# A nanobody against a DUF4351 protein

An asparagine sits beside a leucine in a short loop between helices of our target, a DUF4351 domain-containing protein from Nostocaceae. What should a nanobody offer such a surface?

The target: MHIVTNWMEEGIEQGRRQGFELGINRGIEREKKLIVHLIKKKLGTIDAELETQIISLNLNVVERLAEATFDFSTVEDLRNWLDNL

The starting nanobody: QVQLQESGGGLVQAGGSLRLSCAKSGRTSSIGTMGWFRQAPGKEREFVAAIRLSDGSTNYADSVKGRFTILRDKGMNTAYLQMNSLEPEDTAVYYCAAAFKGADPPRAYVFWGQGTQVTVSS

Here is the predicted structure of the unmutated complex.
């Protein structure tokens, strides 16, 4: 077994894992941004701290938030939902 | 919005103890985790300790286990870092940090204090 061949194979596999993780993270960010956009369409402008809070959440929590937003009437409903997590 | 203010840093001899405090203010009901990080000159910022406010569960970096304890004031907006058996290698700027309820570590920490210097002399 050539050491150079093993090094190249390890480098390719490391690059592939990093590319996969980057792709997952980009997809998560895009989904969160879409959900924030939909929340804004329903509730109007939300302040920057609320937006930062939503972006920082686990994806599964953001998805639950998206479902809950059907029941919101005001930004205060959003704040209350987040405070009770 | 949430603001964090550290206090309690200073100079201490090796083997000594120091207690750092971090007070949070503002919309604090949104905060789920408080933690401490440190950065020595020329090094990357590293995790030290964290406490989840809902259940008090803690997590520590291996380098401080058994020597440092993170605590919270029940009902108050303060977290503490009790540092015992200090070594010169613990010399760093210590930063308080906070994360929202439901957030994913390690990207979770979005609020940061300005830092407090801890210097451990031989």
């Amino acid at each position: 077994m050539h050491i150079v061949t093993n090094w190249m194979e390890e480098g390719i596999e490391q690059g592939r894992r990093q590319g996969f993780e980057l792709g997952i993270n980009r997809g998560i960010e895009r989904e969160k941004k879409l959900i924030v956009h939909l929340i804004k369409k329903k509730l109007g402008t939300i302040d920057a701290e609320l937006e930062t809070q939503i972006i920082s959440l686990n994806l599964n929590v953001v998805e639950r938030l998206a479902e809950a937003t059907f029941d919101f009437s005001t930004v205060e409903d959003l704040r209350n939902w987040l405070d009770n997590l | 919005q949430v603001q964090l203010q550290e206090s309690g840093g200073g100079l201490v001899q090796a083997g000594g103890s120091l207690r750092l405090s971090c007070a949070k203010s503002g919309r604090t009901s949104s905060i789920g985790t408080m933690g401490w990080f440190r950065q020595a000159p020329g090094k990357e910022r590293e995790f030290v300790a964290a406490i989840r406010l809902s259940d008090g569960s803690t997590n520590y970096a291996d380098s401080v286990k058994g020597r440092f304890t993170i605590l919270r004031d029940k009902g108050m907006n303060t977290a503490y870092l009790q540092m015992n058996s200090l070594e010169p290698e613990d010399t760093a700027v210590y930063y308080c940090a906070a994360a929202f309820k439901g957030a994913d570590p390690p990207r979770a920490y979005v609020f940061w204090g300005q830092g407090t210097q801890v210097t451990v002399s031989s």

Every structure and binding outcome here is a prediction, with no measurement behind it. Numbering runs sequentially along each chain. Edited residues belong to the binder, and their partners to the target. The parent sequence is the best design so far.

## 1. G56->D/A103->S

These edits fall in CDR2 and CDR3 of a design that cannot be reliably placed on the target. Is the variant predicted to bind at least as well?

Yes, and better, so it becomes the parent sequence. Binder D56 finds no steady partner, while S103 brushes target S56, L57 and N58. The new hydroxyl may suit that loop, but the edits come together.

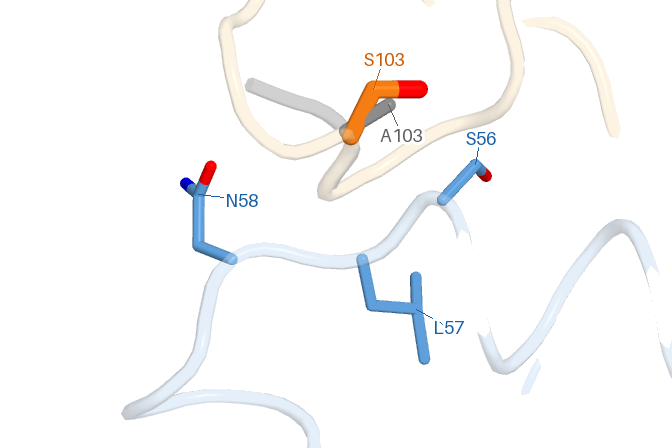
A103->S beside target S56, L57 and N58, with the old side chain gray, the new orange and the target blue. Throughout, dashed lines are the polar contacts of just the one model drawn; some don't hold up in repeat predictions, and the text doesn't count them.

## 2. P105->G/F111->H

In CDR3, P105 has no steady partner and F111 grazes E49. Would switching improve predicted binding?

No, it is a sideways move, and the parent sequence stays. G105 remains free, H111 grazes E49, and binder Q1 now rests against E49 too. Both positions seem peripheral.

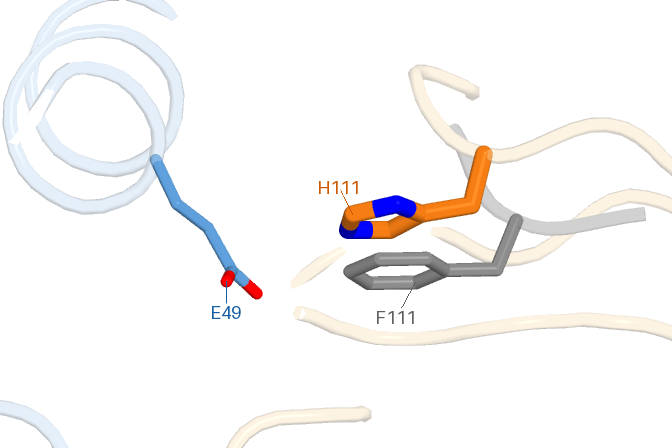
F111->H near target E49.

## 3. F100->W/P106->R

In CDR3, F100 lies against Q53, and P106 has no lasting contact. Suppose we claim this variant binds better: do the predictions agree?

They rate it about equal, so we keep neither edit. W100 spreads across T52, Q53 and S56, while R106 finds no partner. Covering more helix apparently need not help.

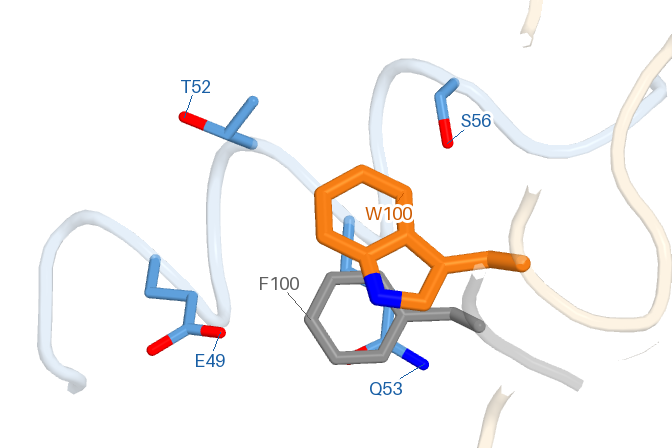
F100->W beside target T52, Q53 and S56.

## 4. G102->Y/D104->Q

Both CDR3 residues hydrogen-bond to N58 through their backbones, and D104 also leans on it. What happens to the complex's predicted strength?

It weakens, and we drop the edits. No reliable placement remains. Tyrosine may crowd a close backbone approach, or glutamine may fit less well than the shorter, charged aspartate.

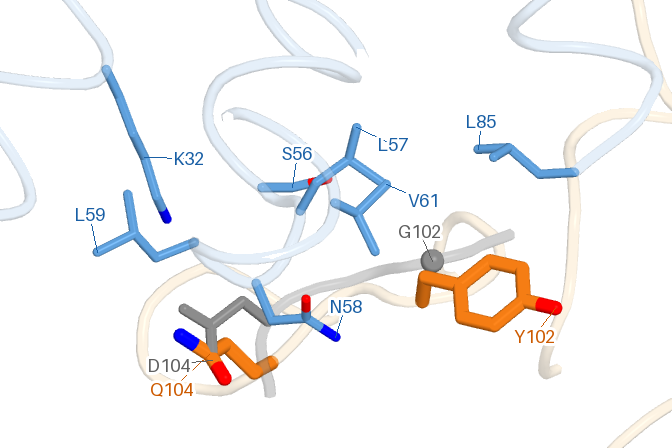
G102->Y/D104->Q around target S56, L57 and N58.

## 5. S103->A/P105->V/A108->K

S103 brushes the target loop, while P105 and A108, also in CDR3, have no steady partners. Is the variant expected to match the parent sequence?

No, it falls short and is set aside. Its position becomes uncertain. Losing the serine hydroxyl is a plausible cause, though not isolated here.

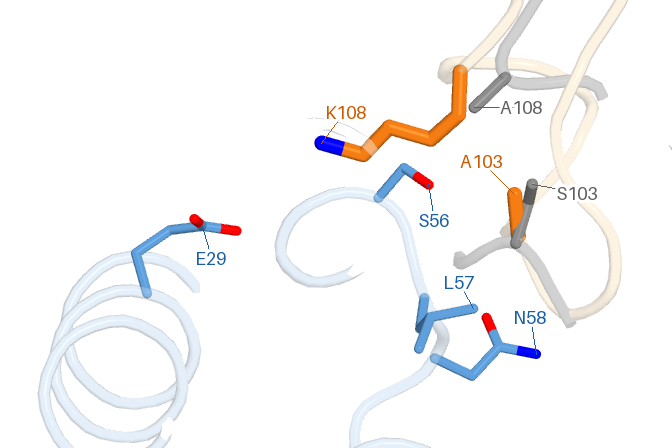
S103->A/A108->K with target E29, S56, L57 and N58.

## 6. P106->A/F111->H

P106 is free of the target, and F111 just reaches E49. Would this swap give a better predicted binder?

No, it is level, and the parent sequence stands. A106 stays free and H111 keeps the light touch, again suggesting tolerant positions.

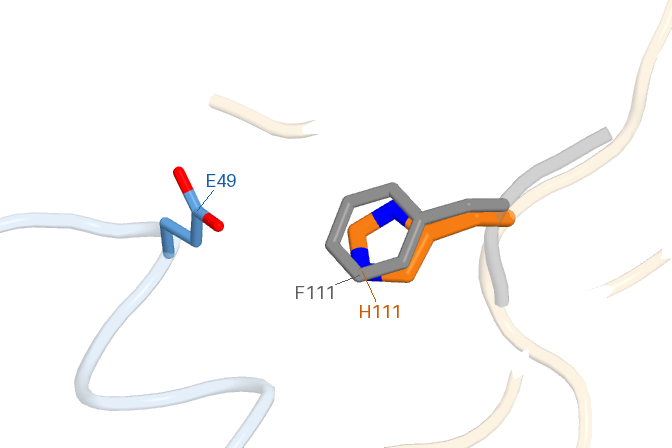
F111->H beside target E49.

## 7. F100->Q/K101->H/S103->L

F100 rests on Q53 and S103 skims the loop. Between them, K101 lies against L85 and hydrogen-bonds to the D83 backbone. Would you agree that predicted binding improves?

It is far worse, and we discard the variant. It has no dependable placement. Lost hydrophobic surface, lost lysine reach and added bulk at 103 could each contribute.

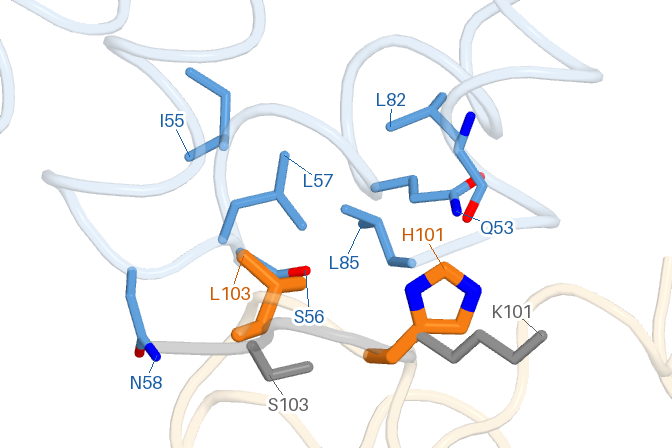
K101->H/S103->L, laid onto the earlier pose, near target S56, N58 and L85.

## 8. K101->R/S103->A

K101 engages D83 and L85, and S103 lightly meets the loop. How does the modelled strength respond?

It drops, so the parent sequence remains. Placement is again uncertain. Arginine preserves the charge, which casts suspicion on the missing hydroxyl, although its broader tip might also interfere.

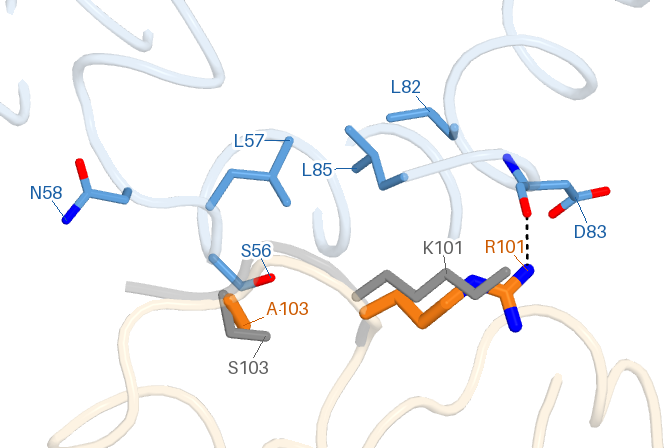
K101->R/S103->A near target S56, N58, D83 and L85.

## 9. R52->S/F100->L/A108->K

Binder R52, in CDR2, and A108 lack steady partners, while F100 sits on Q53. Does the variant reach the parent sequence's predicted level?

Yes, and surpasses it, so we carry all these edits forward. The binder shifts. L100 meets Q53 and L57, K108 rests on target S56 near the like charge of K32, and S52 stays free.

In CDR1, binder R27 trades its hydrogen bond with Q53 for one with N80, forms a salt bridge with E76 and leans on R79. Binder Q1 and K101 lose their bonds to E49 and D83. Leucine against leucine and the new charge pair plausibly help, but no edit earns sole credit.

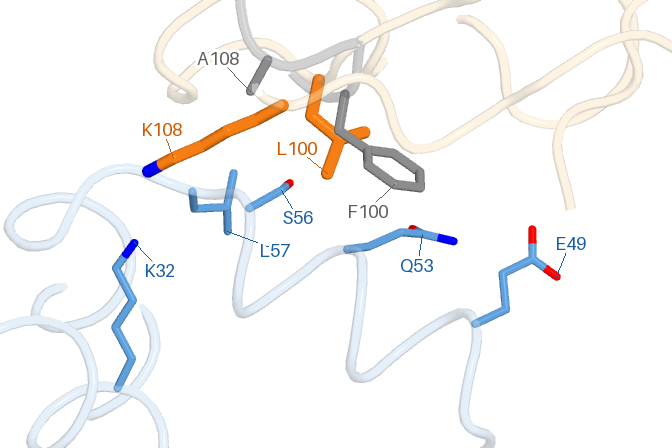
F100->L/A108->K with target K32, Q53, S56 and L57.

## 10. L100->Y/S103->G/D104->P

L100 contacts Q53 and L57, S103 brushes the loop, and D104 hydrogen-bonds to N58. Would adopting this variant improve predicted binding?

No, it is a setback, and we leave it. The binder sits differently: Y100 meets N80 and N84, the G103 backbone bonds to D71, and P104 has no steady partner. Proline lacks both a carboxylate and a backbone NH, which may help undo the hold on N58.

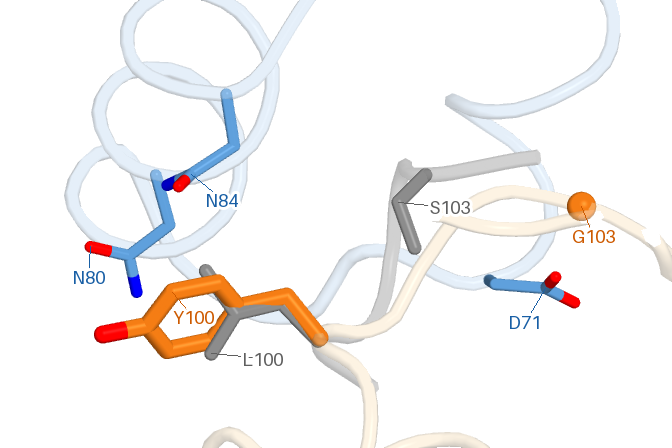
L100->Y/S103->G with target D71, N80 and N84, the old binder laid onto the new pose.

## 11. S29->A/P105->V

Binder S29, in CDR1, hydrogen-bonds to the D83 backbone, and P105 has no steady contact. Does a claim of better predicted binding hold?

It does, and this becomes the parent sequence. A29 only grazes D83, and V105 stays free. Binder D104, however, gains a salt bridge with K32 and a backbone bond with target S56, while nearing the like charge of E29. Binder G102 loses a bond to N58, and K108 escapes K32. Removing proline may let CDR3 settle better, though the alanine could contribute.

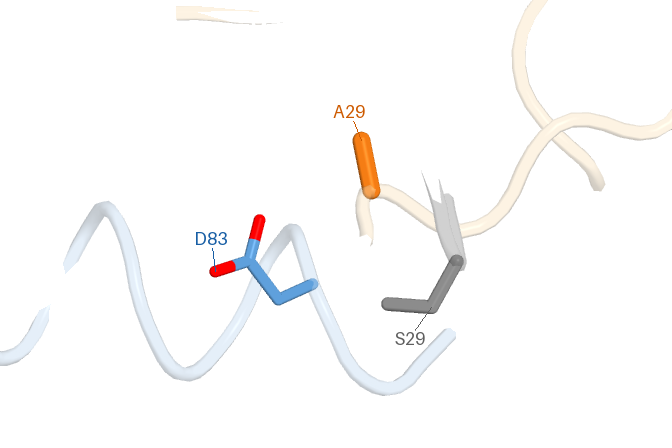
S29->A beside target D83.

## 12. S103->L/D104->S

S103 skims the loop. D104 pairs with K32, bonds to the target S56 backbone and lies against L57 and N58. What do these edits do to predicted strength?

They weaken it greatly and are dropped. No trustworthy placement survives. Serine cannot replace the salt bridge, and leucine may crowd the loop.

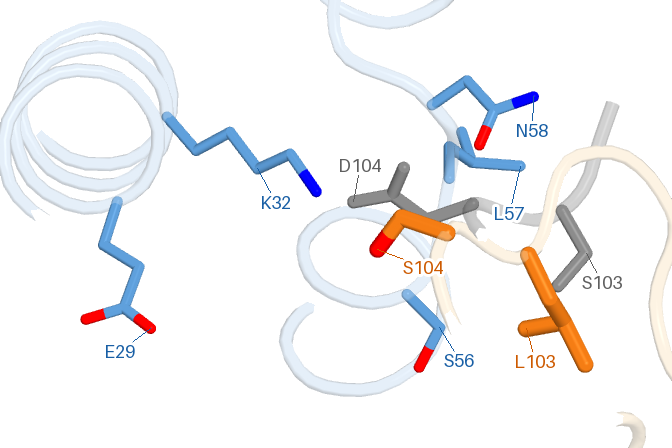
S103->L/D104->S with target K32, S56, L57 and N58.

## 13. S30->A/S103->R/K108->Y

In CDR1, S30 hydrogen-bonds to the backbones of D83 and L85. S103 brushes the loop, and K108 rests on target S56. Is the variant predicted to hold its own?

No, it falls far short and is discarded. Its placement is unreliable. Alanine removes a bonding hydroxyl, and the larger side chains may not fit beside target S56.

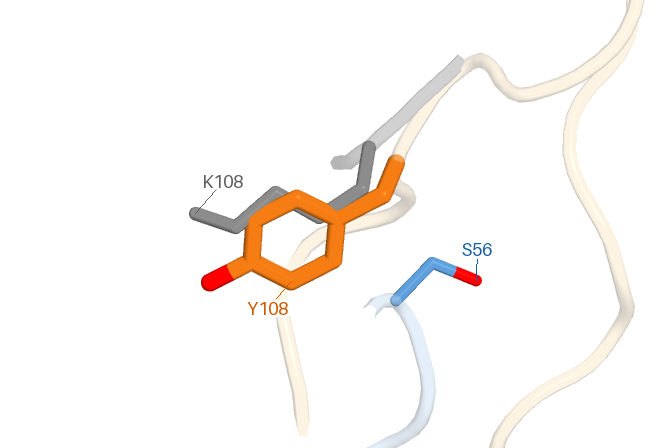
K108->Y near target S56, with the variant laid onto the earlier pose.

## 14. S103->A

S103 only lightly touches target S56, L57 and N58. Would alanine improve predicted binding?

No, it is a large setback, so serine stays. A103 makes the same light touches, which leaves the loss unexplained by contacts. Yet this lone edit points to the hydroxyl, perhaps as a support for the shape of CDR3.

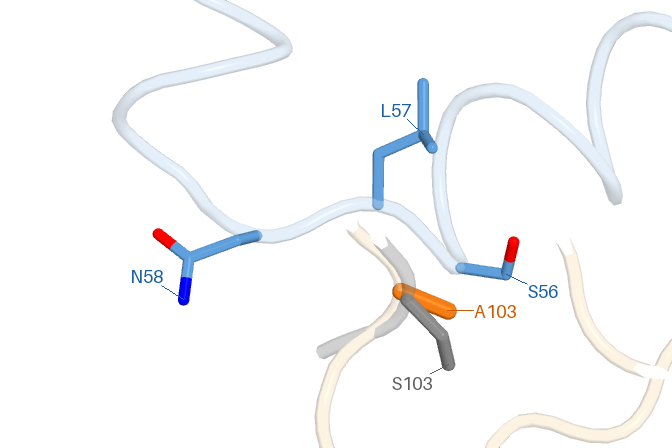
S103->A beside target S56, L57 and N58.

## 15. T33->A

T33, in CDR1, has no steady target contact. Do the predictions support calling alanine an improvement?

They do, and we keep it. A33 also stays clear of the target, but binder L100 now reaches L85. The smaller side chain may give CDR3 room to settle.

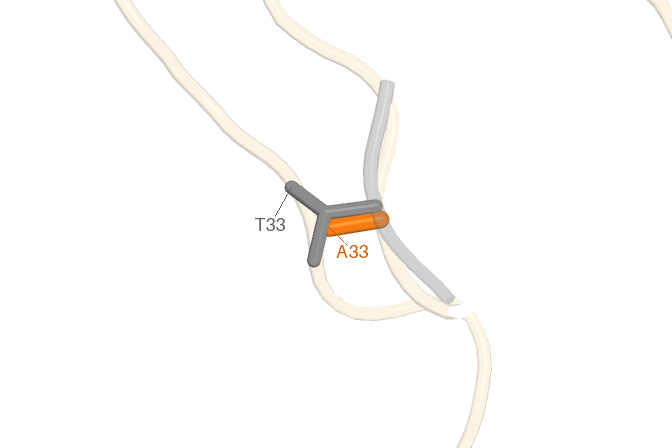
T33->A, with no target residue close enough to draw.

## 16. L100->Y/S103->V/D104->N

L100 meets Q53, L57 and L85, and S103 now hydrogen-bonds to the target S56 backbone. D104 engages K32 and the stretch from S56 to N58. What becomes of the predicted strength?

It falls sharply, and the parent sequence stays. The binder shifts: Y100 touches Q53 and bonds to E49 but leaves both leucines, V103 merely rests on S56, and N104 keeps only contact with N58.

Binder R27 loses its N80 bond and nears the like charge of R79, and S30 loses its bonds to D83 and L85. Binder A29 and K101 gain contacts with D83, apparently too little to offset the lost hydroxyl, charge pair and hydrophobic fit.

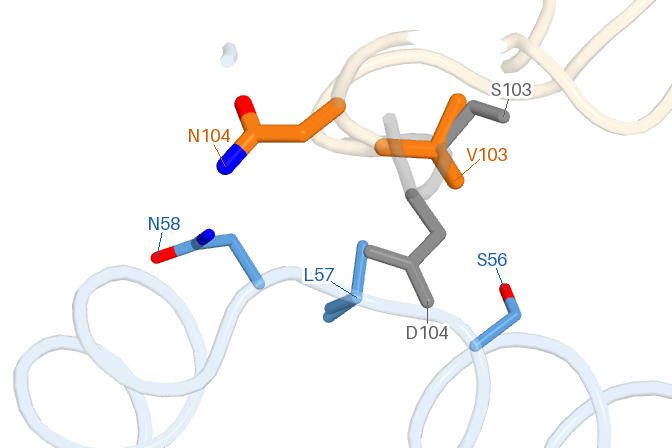
S103->V/D104->N with target S56, L57 and N58, the old binder laid onto the new pose.

## What the target asks for

The best design comes from trial 15 and carries S29->A/T33->A/R52->S/G56->D/F100->L/A103->S/P105->V/A108->K. It is predicted to bind far better than the start, with a confidently modelled interface.

Its sequence: QVQLQESGGGLVQAGGSLRLSCAKSGRTASIGAMGWFRQAPGKEREFVAAISLSDDSTNYADSVKGRFTILRDKGMNTAYLQMNSLEPEDTAVYYCAAALKGSDVPRKYVFWGQGTQVTVSS

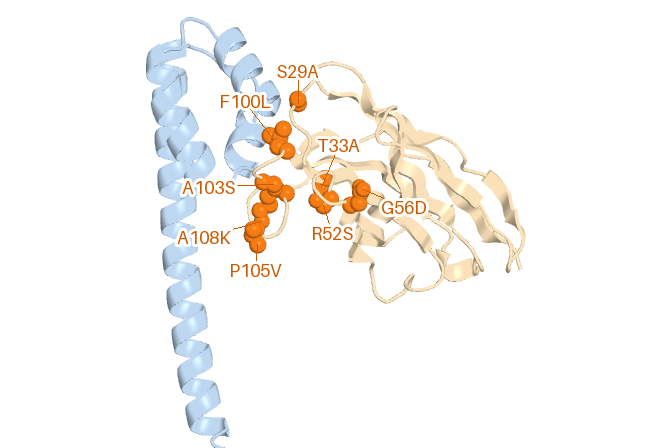
The final complex, with the target pale blue, the binder pale orange and side chains changed from the start as orange spheres.

The predictions favor a CDR3 that hydrogen-bonds along target S56 to N58, using glycine at 102, serine at 103 and aspartate at 104, which also pairs with target K32. The serine has the clearest support, since replacing it alone is costly. They also favor leucine at binder 100, against target Q53, L57 and L85, with K101 beside L85 and K108 on S56.

In CDR1, the favored design offers R27 to the acidic target residues E76 and D83, and the S30 hydroxyl to the backbone at the target's C-terminus. Alanine at binder 33 seems to help indirectly, while 106 and 111 tolerated the changes tried in the earlier pose.

On these predictions, avoid replacing binder S103. Be wary too of bulk at 102, tyrosine at 100 and losing the charge at 104, though those changes were only tried alongside others.